A protein surface that mixes nonpolar side chains with charged ones poses a double problem: a binder must cover the greasy parts without stripping water from charges that it cannot pair. The target here, a carbohydrate kinase PfkB domain-containing protein from Thermodesulfobacteriota, presented such a surface, with leucine, valine and phenylalanine lying among glutamate, lysine and arginine.

Target sequence: MRVVGSGALNLDFFYQIEDLRLLKCAKGLTPGGEVWGSRKEFDALREELEQKGHFIAQSGGGSAANTIFALKLWGFETGFIGIVGADEEGDTILAELEGTDLSRVIRQGYSACCLIIIDAQKDRAIFVSPHSEEAKLASFSCKTSSDEWLHLSSLITNEGFYFHDKLKQNHSGISSIDPGEIYAQRGFAALKNFFRKAKIVFLTSQELEKLKVAPEDIAALGPELFLKRGEKGALLFNSQVKNIPPETPPKIVDNTGAGDVFDAGVIAGVLSGLSKEKAGKLGAAMAALSLRDYGRRGYPEREEFLNQLKEASYD

The starting design was a 67-residue minibinder that faced this site with four strands.

Starting sequence: SNSIMVQVPYEGKIISIYVYKFKGKYYMYIIIKEGNDVDTEFIELTEEEYKEYFALLEEIEEEQKRQ

Co-folded model of the target and the binder:
Amino acid sequence: MRVVGSGALNLDFFYQIEDLRLLKCAKGLTPGGEVWGSRKEFDALREELEQKGHFIAQSGGGSAANTIFALKLWGFETGFIGIVGADEEGDTILAELEGTDLSRVIRQGYSACCLIIIDAQKDRAIFVSPHSEEAKLASFSCKTSSDEWLHLSSLITNEGFYFHDKLKQNHSGISSIDPGEIYAQRGFAALKNFFRKAKIVFLTSQELEKLKVAPEDIAALGPELFLKRGEKGALLFNSQVKNIPPETPPKIVDNTGAGDVFDAGVIAGVLSGLSKEKAGKLGAAMAALSLRDYGRRGYPEREEFLNQLKEASYD
Amino acid sequence: SNSIMVQVPYEGKIISIYVYKFKGKYYMYIIIKEGNDVDTEFIELTEEEYKEYFALLEEIEEEQKRQ
Repeated sequence: MRVVGSGALNLDFFYQIEDLRLLKCAKGLTPGGEVWGSRKEFDALREELEQKGHFIAQSGGGSAANTIFALKLWGFETGFIGIVGADEEGDTILAELEGTDLSRVIRQGYSACCLIIIDAQKDRAIFVSPHSEEAKLASFSCKTSSDEWLHLSSLITNEGFYFHDKLKQNHSGISSIDPGEIYAQRGFAALKNFFRKAKIVFLTSQELEKLKVAPEDIAALGPELFLKRGEKGALLFNSQVKNIPPETPPKIVDNTGAGDVFDAGVIAGVLSGLSKEKAGKLGAAMAALSLRDYGRRGYPEREEFLNQLKEASYD
Repeated sequence: SNSIMVQVPYEGKIISIYVYKFKGKYYMYIIIKEGNDVDTEFIELTEEEYKEYFALLEEIEEEQKRQ
């Protein structure tokens, strides 16, 4: 079974700086915060970071893209539906996904990019330059197969949201969604159709708070729910509520994408025949390992995945 | 309804309290937010505790509507 993701396809650039207040082009950006800007504003801030800070790494990004990258790395058949720029950044984004079915990815405009800026206190600040033409997805005619697992995460525009709504409505196979903060801000009523008939919903505590509903209200629509709680692990809402203990990370460098790796571990566990509880344990183990380096560099390799899968299936 | 949620500001924090029934069991879920920091507590309740906390949260919700 192929797992097909849809959501943002972006390129993340990691920089270190002593103090965010040194940056003139980052007005409004605070430690732990996130702001959005144009590609021109992004380029100006990046140039300032090259002069006043230290480049650490670049890595492909986007929540569903991170989940698909992890699944691909572990040997699962994958695909992706989305948009990248007709630019060098788009080339880089797609090169990292080599081996994934990219036949449903549009090339147009300027790619989505993020600056992830780490200060002396290790606080992260994020500057997002969205894809310049995400709205073009509204006119994209795209089909999925009933033997594909569709995994959704947020897009930014109303057109992107309606594209996902149509894609979900027309999909007859297994689906899951990790809505993220962007879709959670649209509210529970807007997300009902994504939750209805989904196999799994992934949420954080912050997203549940924004939805202002009980986990029961989501479960009543049919899915099983993984509520991700960071360092406290997760809760699984299915026939009962199960605690999924956190795994102690062996090394903590960067927690970017840890939730996406958790999702990948759950999906991989389910496809490997594990119960949802054991799939959650596998997800927690994969997420803990992923913290060891910046971006996708820290993601568990196939052998590490196979070892943890064996341990999760034992008991 | 089998669930109720209230949000209460307290000492620079926002505390969200959910009391609900799920698959024949009763729960309280507490989210404590302070800026970007989120902490959570999850508690299984007896049926008597559920009824008690549900009623208390209804009173808090009604009081918040008067303001």

Every structure and effect described here came from a computed prediction, and none was measured. Each variant was made from the running best and compared with it.

## Variant 1: Phe22Leu and Lys33Asn

Phe22Leu with Lys33Asn ranked far worse than the starting design. On the binder's second strand, Phe22 had nestled among target Glu216, Ala219, Phe237, Asn238, Gln240 and Val241, while Lys33, on the third, had sat near the like charge of target Lys210. The variant could not be placed reliably, so its contacts were unknown. Leucine may have filled the ring's space poorly, but the two effects could not be separated. Neither mutation was kept.

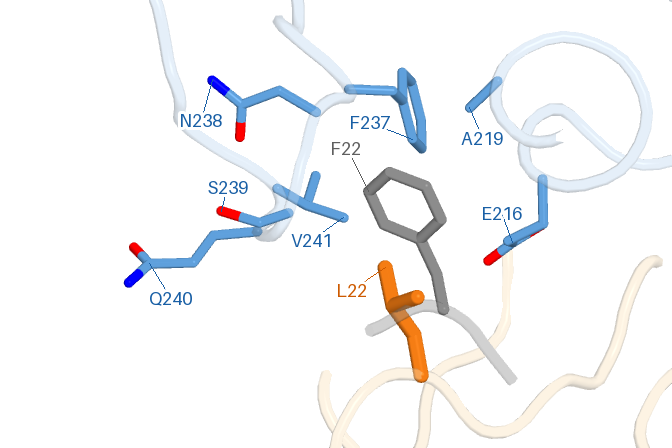
Phe22Leu near target Glu216, Phe237 and Val241, with the old side chain gray, the new one orange and the target's residues blue. These views use one predicted model apiece and draw its polar contacts as dashes; the text counts only contacts that most of the models share.

## Variant 2: Thr40Trp

Thr40Trp was computed to be unfavorable and was dropped. Binder Thr40, on the fourth strand, had made a backbone hydrogen bond to target Lys232. With tryptophan, no trustworthy arrangement of the complex emerged. A backbone bond needs no particular side chain, but it does need close approach, which the bulky indole may have prevented.

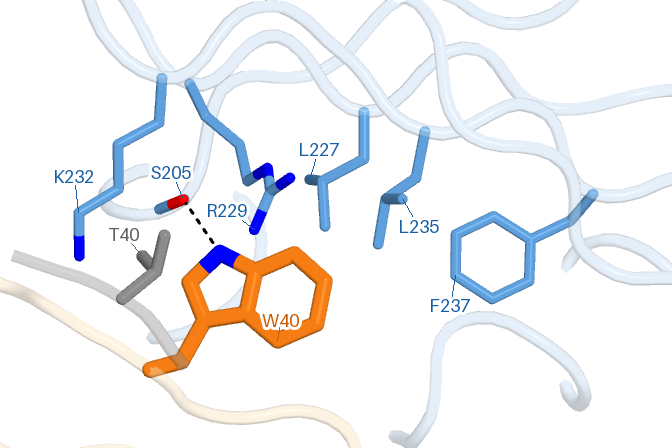
Thr40Trp beside target Arg229, Lys232 and Leu235.

## Variant 3: Gln7His and Lys33Arg

Gln7His and Lys33Arg gave a predicted gain and became part of the running best. On the binder's first strand, Gln7 had hydrogen bonded to target Glu209 and Lys212, which histidine only grazed. Binder position 33 exchanged its proximity to target Lys210 for a salt bridge with Glu209.

Elsewhere, binder Ser16 gained a hydrogen bond to target Glu209, and binder Lys21 a backbone bond to target Glu216. Binder Tyr18 lost its bond to the backbone of target Leu208, and binder Ile31 its contact with Glu209. Replacing repulsion with attraction plausibly helped, although neither mutation was tested alone.

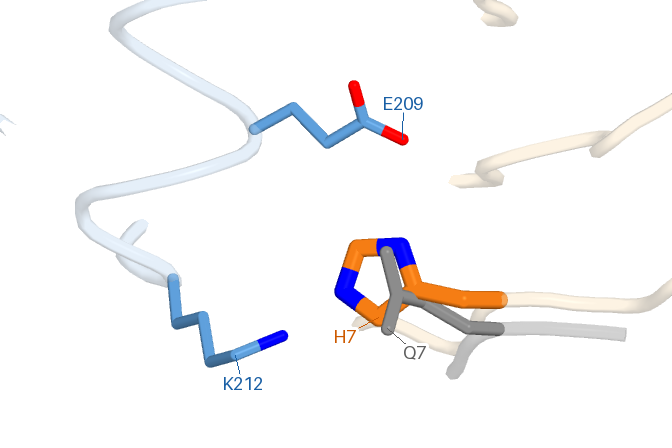
Gln7His next to target Glu209 and Lys212.

## Variant 4: Tyr20Phe

With Tyr20Phe, the modelled interaction got much stronger, and the mutation was carried forward. Both rings, on the binder's second strand, lay against target Ala214, Pro215 and Phe237. The only contact to change was the backbone bond from binder Lys21 to target Glu216, which disappeared, so the contacts did not explain the gain. One inference is that the tyrosine hydroxyl had given up water in a nonpolar patch without finding a partner. Phenylalanine would offer the same packing without that cost.

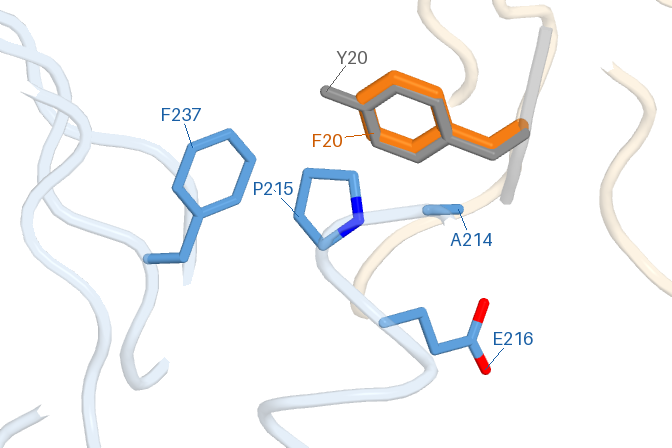
Tyr20Phe with target Ala214, Pro215, Glu216 and Phe237.

## Variant 5: Tyr29Val and Glu41Arg

A large predicted loss followed Tyr29Val and Glu41Arg, and both were discarded. From the binder's third strand, Tyr29 had hydrogen bonded to target Ser205 and Arg229 and rested against them, Leu208 and Leu227. Valine made no lasting contact. On the fourth strand, binder Glu41 had only brushed target Arg229 and Lys232, whereas arginine put a positive charge close to Lys232. Binder Thr40 also lost its bonds to those two residues, bonding to target Ser205 instead. Lost packing and charge repulsion could both have contributed.

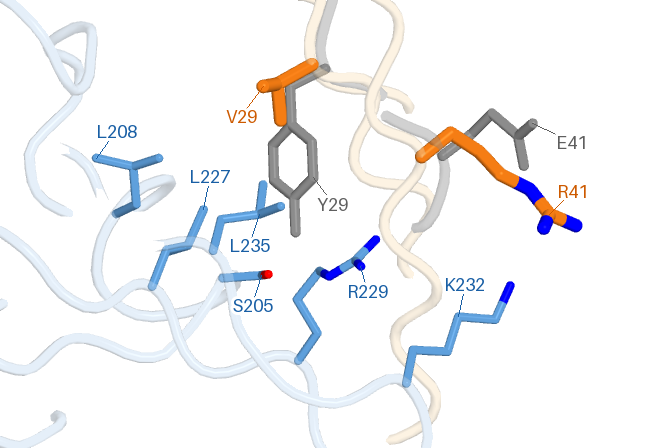
Tyr29Val and Glu41Arg among target Ser205, Leu208, Leu227, Arg229 and Lys232.

## Variant 6: Phe22Val and Phe42Leu

Phe22Val with Phe42Leu was expected to reduce affinity greatly, leaving the running best unchanged. Binder Val22 still reached target Glu216, Gln240 and Val241 but missed Ala219, Phe237 and Asn238. On the fourth strand, binder Phe42 had spanned target Leu235 and Val241, while leucine reached only Leu235. Both replacements were hydrophobic, which suggests that size and shape mattered at one or both positions.

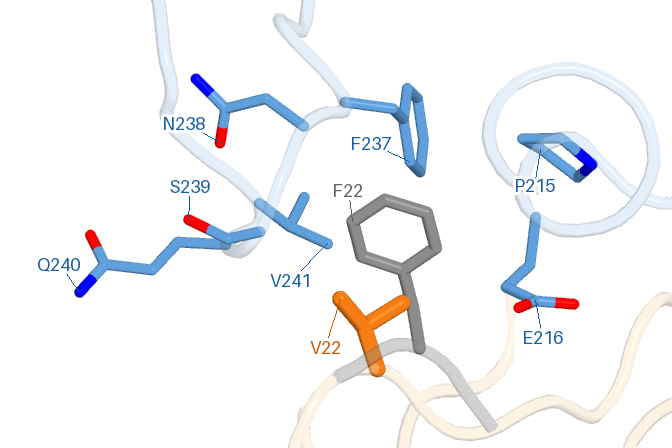
Phe22Val facing target Glu216, Phe237, Gln240 and Val241.

## Variant 7: His7Arg and Phe42His

The combination of His7Arg and Phe42His ranked worse and was set aside. Binder Arg7 formed a salt bridge with target Glu209, which histidine had hardly touched, but also approached the positive target Lys212. Binder His42 kept contact with target Leu235 and lost Val241. The new charge pair may have been outweighed by the neighboring repulsion, by a polar ring on a nonpolar surface, or by both.

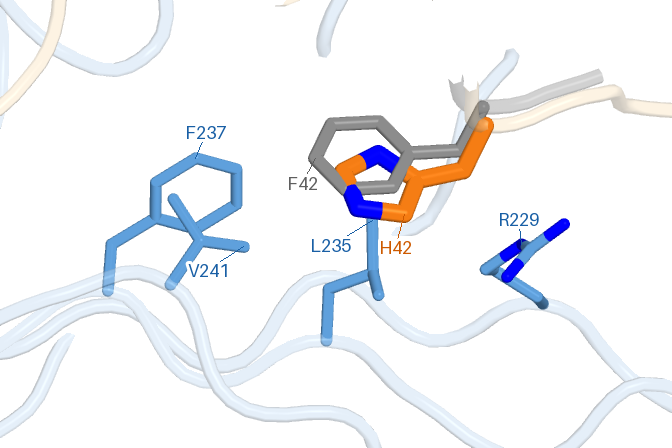
Phe42His near target Leu235, Phe237 and Val241.

## Variant 8: Tyr29Phe and Arg33Lys

Tyr29Phe and Arg33Lys left the modelled interaction about the same and were not adopted. Binder Phe29 lost the tyrosine's hydrogen bonds and its contact with target Arg229, but still covered Ser205, Leu208 and Leu227. Binder Lys33 preserved the salt bridge to target Glu209. Unless opposing effects cancelled, the hydroxyl at position 29 added little, and either positive side chain could serve at 33.

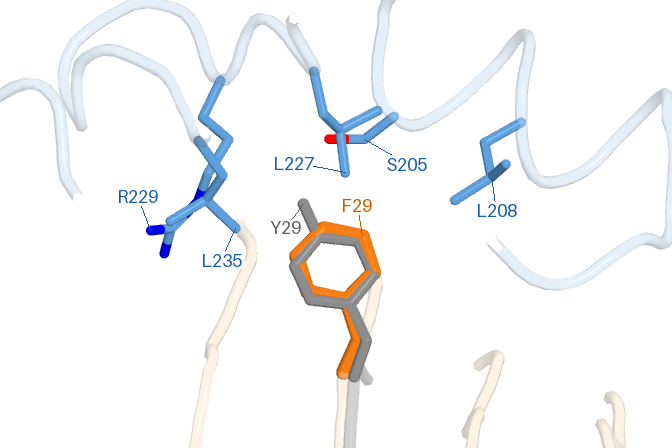
Tyr29Phe with target Ser205, Leu208, Leu227 and Arg229.

## Variant 9: Met5Phe and His7Gln

Met5Phe and His7Gln were computed to be favorable, making a new running best. On the first strand, binder Met5 had touched target Lys212 and Val213, while phenylalanine lay against Lys212 alone. The restored binder Gln7 again hydrogen bonded to target Glu209. Binder Ser3 also gained a hydrogen bond to target Asp217, and binder Tyr18 settled against target Leu208 and Ala214. A ring can pack well along the carbon chain of lysine, but the gain could equally have come from the glutamine or these indirect changes.

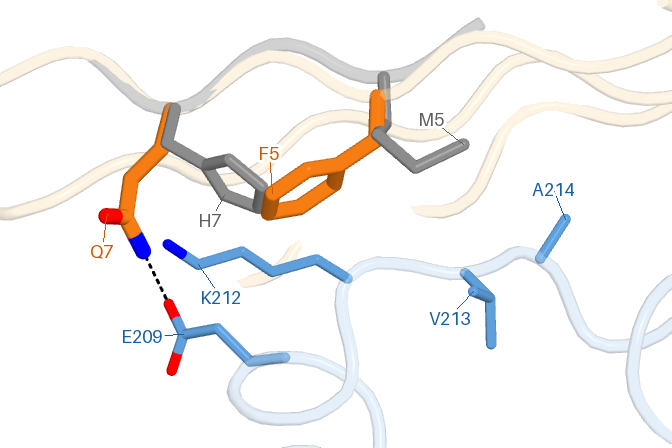
Met5Phe and His7Gln beside target Glu209, Lys212 and Val213.

## Variant 10: Tyr29Ser and Phe42Tyr

After Tyr29Ser and Phe42Tyr, the modelled interaction got much weaker, and neither was retained. Binder Ser29 had no stable contact with the target. Binder Tyr42 kept target Leu235 but traded Val241 for Leu227 and Phe237. Binder Ser3 lost its bond to target Asp217, and binder Tyr18 its hold on target Leu208. As in variant 5, removing the ring at position 29 was a likely cause, though the added hydroxyl at 42 may also have cost something.

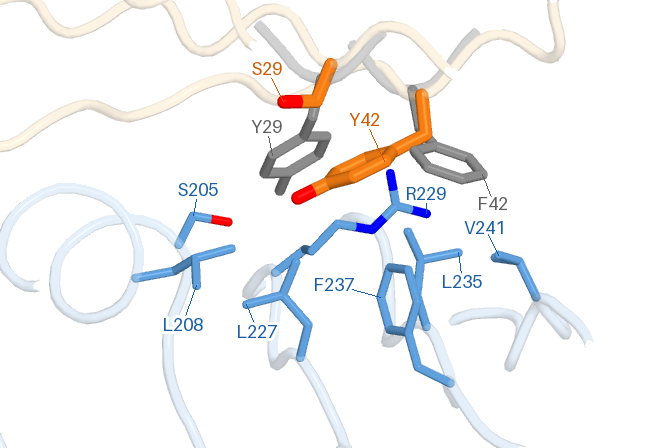
Phe42Tyr and Tyr29Ser among target Leu208, Leu227, Leu235, Phe237 and Val241.

## Variant 11: Lys23Arg and Ile31Met

Lys23Arg with Ile31Met produced a predicted loss, so the running best stood. In a binder loop, Lys23 had leaned on target Ser239 and Gln240. Arginine kept Ser239 and added a salt bridge to target Glu216 and a hydrogen bond to the backbone of Asn238. On the third strand, binder Met31 touched target Glu209 as well as the isoleucine's partner, Ser205. However, hydrogen bonds from binder Ser3 to target Asp217 and binder Tyr29 to target Arg229 vanished. The contacts gave no clear explanation, although immobilizing flexible side chains can offset new interactions.

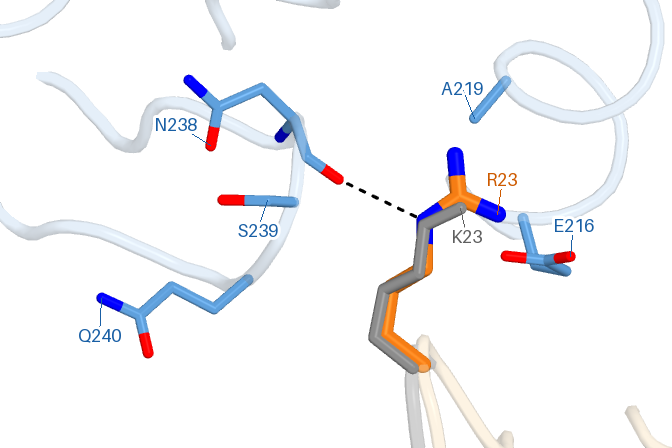
Lys23Arg near target Glu216, Asn238, Ser239 and Gln240.

## Variant 12: Asn36Lys and Phe42Leu

Asn36Lys and Phe42Leu ranked about level with the running best and were not carried forward. Binder loop position 36 touched target Gly32 with either side chain. Binder Leu42 again held target Leu235 and lost Val241. Binder Tyr29 lost some contact with target Ser205 and Arg229, and binder Glu41 lost a salt bridge to target Lys232. The apparent tolerance of leucine at 42 hinted that Phe22Val had been the costlier part of variant 6, though the accompanying mutations and backgrounds differed.

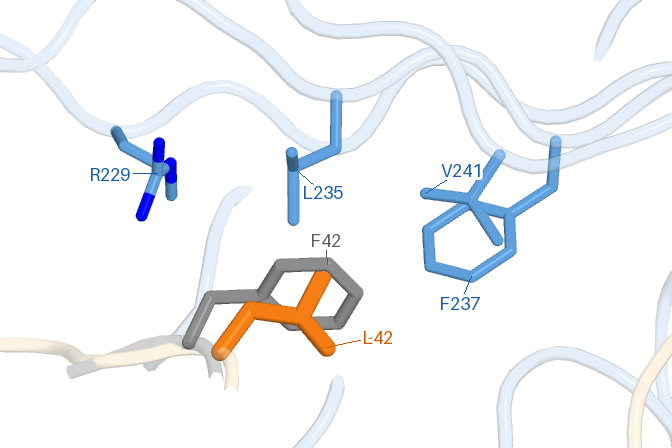
Phe42Leu facing target Leu235, Phe237 and Val241.

## Variant 13: Ile14Asn and Tyr29Val

Ile14Asn with Tyr29Val was expected to reduce affinity and was dropped. Binder Ile14, on the second strand, had only skimmed target Glu209, and neither new side chain held a consistent contact. Binder Thr40 again rearranged its hydrogen bonds, losing the backbone bond to target Lys232. Since position 14 had so little contact to lose, the missing ring over target Leu208 and Leu227 was the likelier explanation.

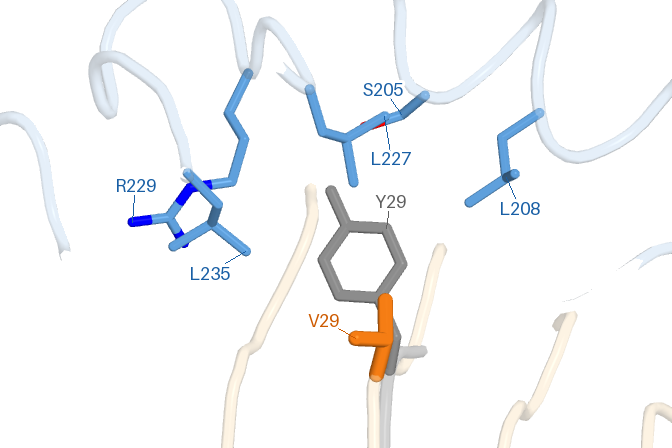
Tyr29Val with target Ser205, Leu208, Leu227 and Arg229.

## Variant 14: Phe20Gln and Tyr29Lys

Phe20Gln and Tyr29Lys were computed to be highly unfavorable, and both were rejected. Binder Phe20 had covered target Ala214, Pro215 and Phe237, and binder Tyr29 had covered target Leu208 and Leu227 beside Arg229. The variant's placement was too uncertain to assign new contacts. Polar glutamine and charged lysine probably suited these nonpolar surfaces poorly, and lysine may also have been repelled by target Arg229.

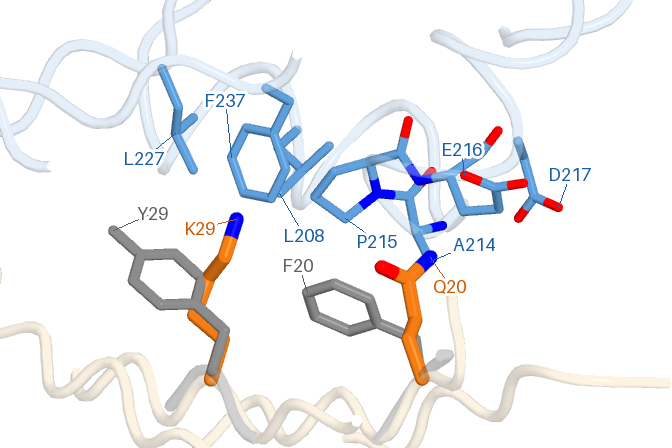
Tyr29Lys and Phe20Gln laid onto the earlier design's pose, near target Leu208, Ala214, Pro215, Leu227 and Phe237.

## Variant 15: Phe22His and Lys23Tyr

Phe22His and Lys23Tyr made little predicted difference, and the running best remained. Binder His22 still lay against target Phe237, Gln240 and Val241. It lost Ala219 but hydrogen bonded to target Glu216 and the backbone of Asn238. Binder Tyr23 kept target Ser239 and gave up Gln240. Histidine may have suited this partly polar pocket by preserving a flat ring while bonding to the rim.

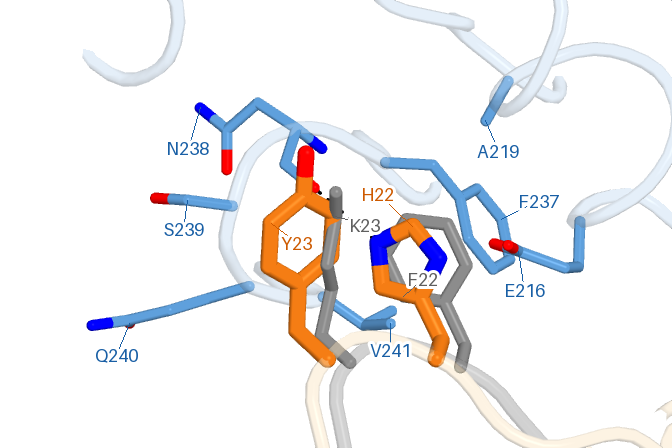
Phe22His and Lys23Tyr among target Glu216, Phe237, Asn238, Ser239 and Gln240.

## Variant 16: Tyr18Trp and Thr40Asp

Tyr18Trp and Thr40Asp were expected to enhance affinity, and both were kept. On the second strand, binder Tyr18 had hydrogen bonded to the backbone of target Leu208 and Glu209 while touching Leu208, Val213 and Ala214. Tryptophan spread across Leu208, Glu209 and Ala214 and bonded to the backbone of Val213. Binder Asp40 retained the backbone bond to target Lys232 and replaced a hydrogen bond to Arg229 with salt bridges to both.

Binder Ile31 also reached target Glu209, and binder Phe42 reached target Phe237, while binder Tyr29 lost its packing against target Ser205 and its contact with Arg229. The broader ring and the complementary charge were both plausible contributors, but their shares were unresolved.

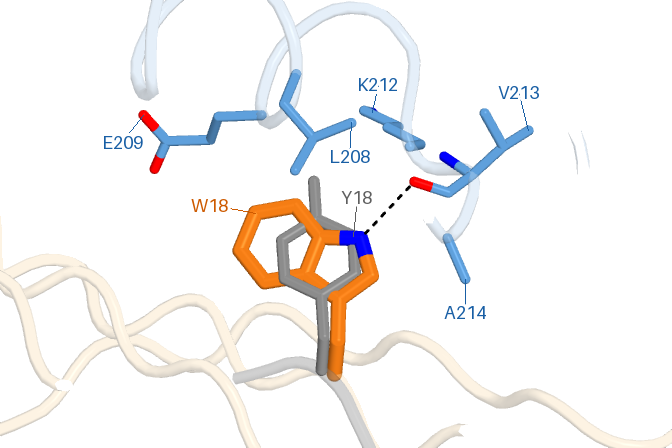
Tyr18Trp beside target Leu208, Glu209, Val213 and Ala214.

## The final design and the target's preferences

Variant 16 was the overall best. It carried Met5Phe, Tyr18Trp, Tyr20Phe, Lys33Arg and Thr40Asp, ranked far better than the start, and had a confidently predicted interface.

Final sequence: SNSIFVQVPYEGKIISIWVFKFKGKYYMYIIIREGNDVDDEFIELTEEEYKEYFALLEEIEEEQKRQ

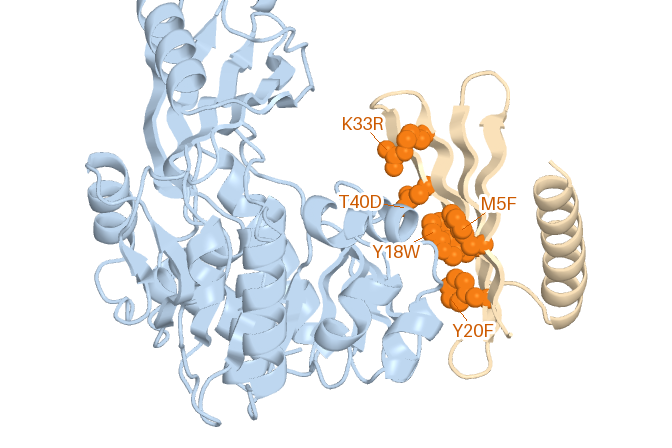
The whole final complex, with the target pale blue, the binder pale orange and side chains that differ from the start as orange spheres.

The predictions favored aromatic side chains at the heart of the interface. The clearest case was phenylalanine over tyrosine at binder position 20, against target Ala214, Pro215 and Phe237. Paired mutations suggested that binder position 29 needed tyrosine or phenylalanine to reach target Leu208 and Leu227, and that position 22 needed a flat ring, either phenylalanine or histidine. Binder position 42 suited phenylalanine and tolerated leucine in one setting. Binder Trp18 and Phe5 each arrived in a favorable pair.

Around these rings, the predictions favored matched polar partners: a positive side chain at binder position 33 and glutamine at 7 facing target Glu209, and aspartate at binder position 40 facing target Arg229 and Lys232.

They disfavored tryptophan at binder position 40, along with variants carrying small or charged residues at 29, aliphatic residues at 22, glutamine at 20, polar rings at 42, or arginine at 7 or 41 beside a target lysine.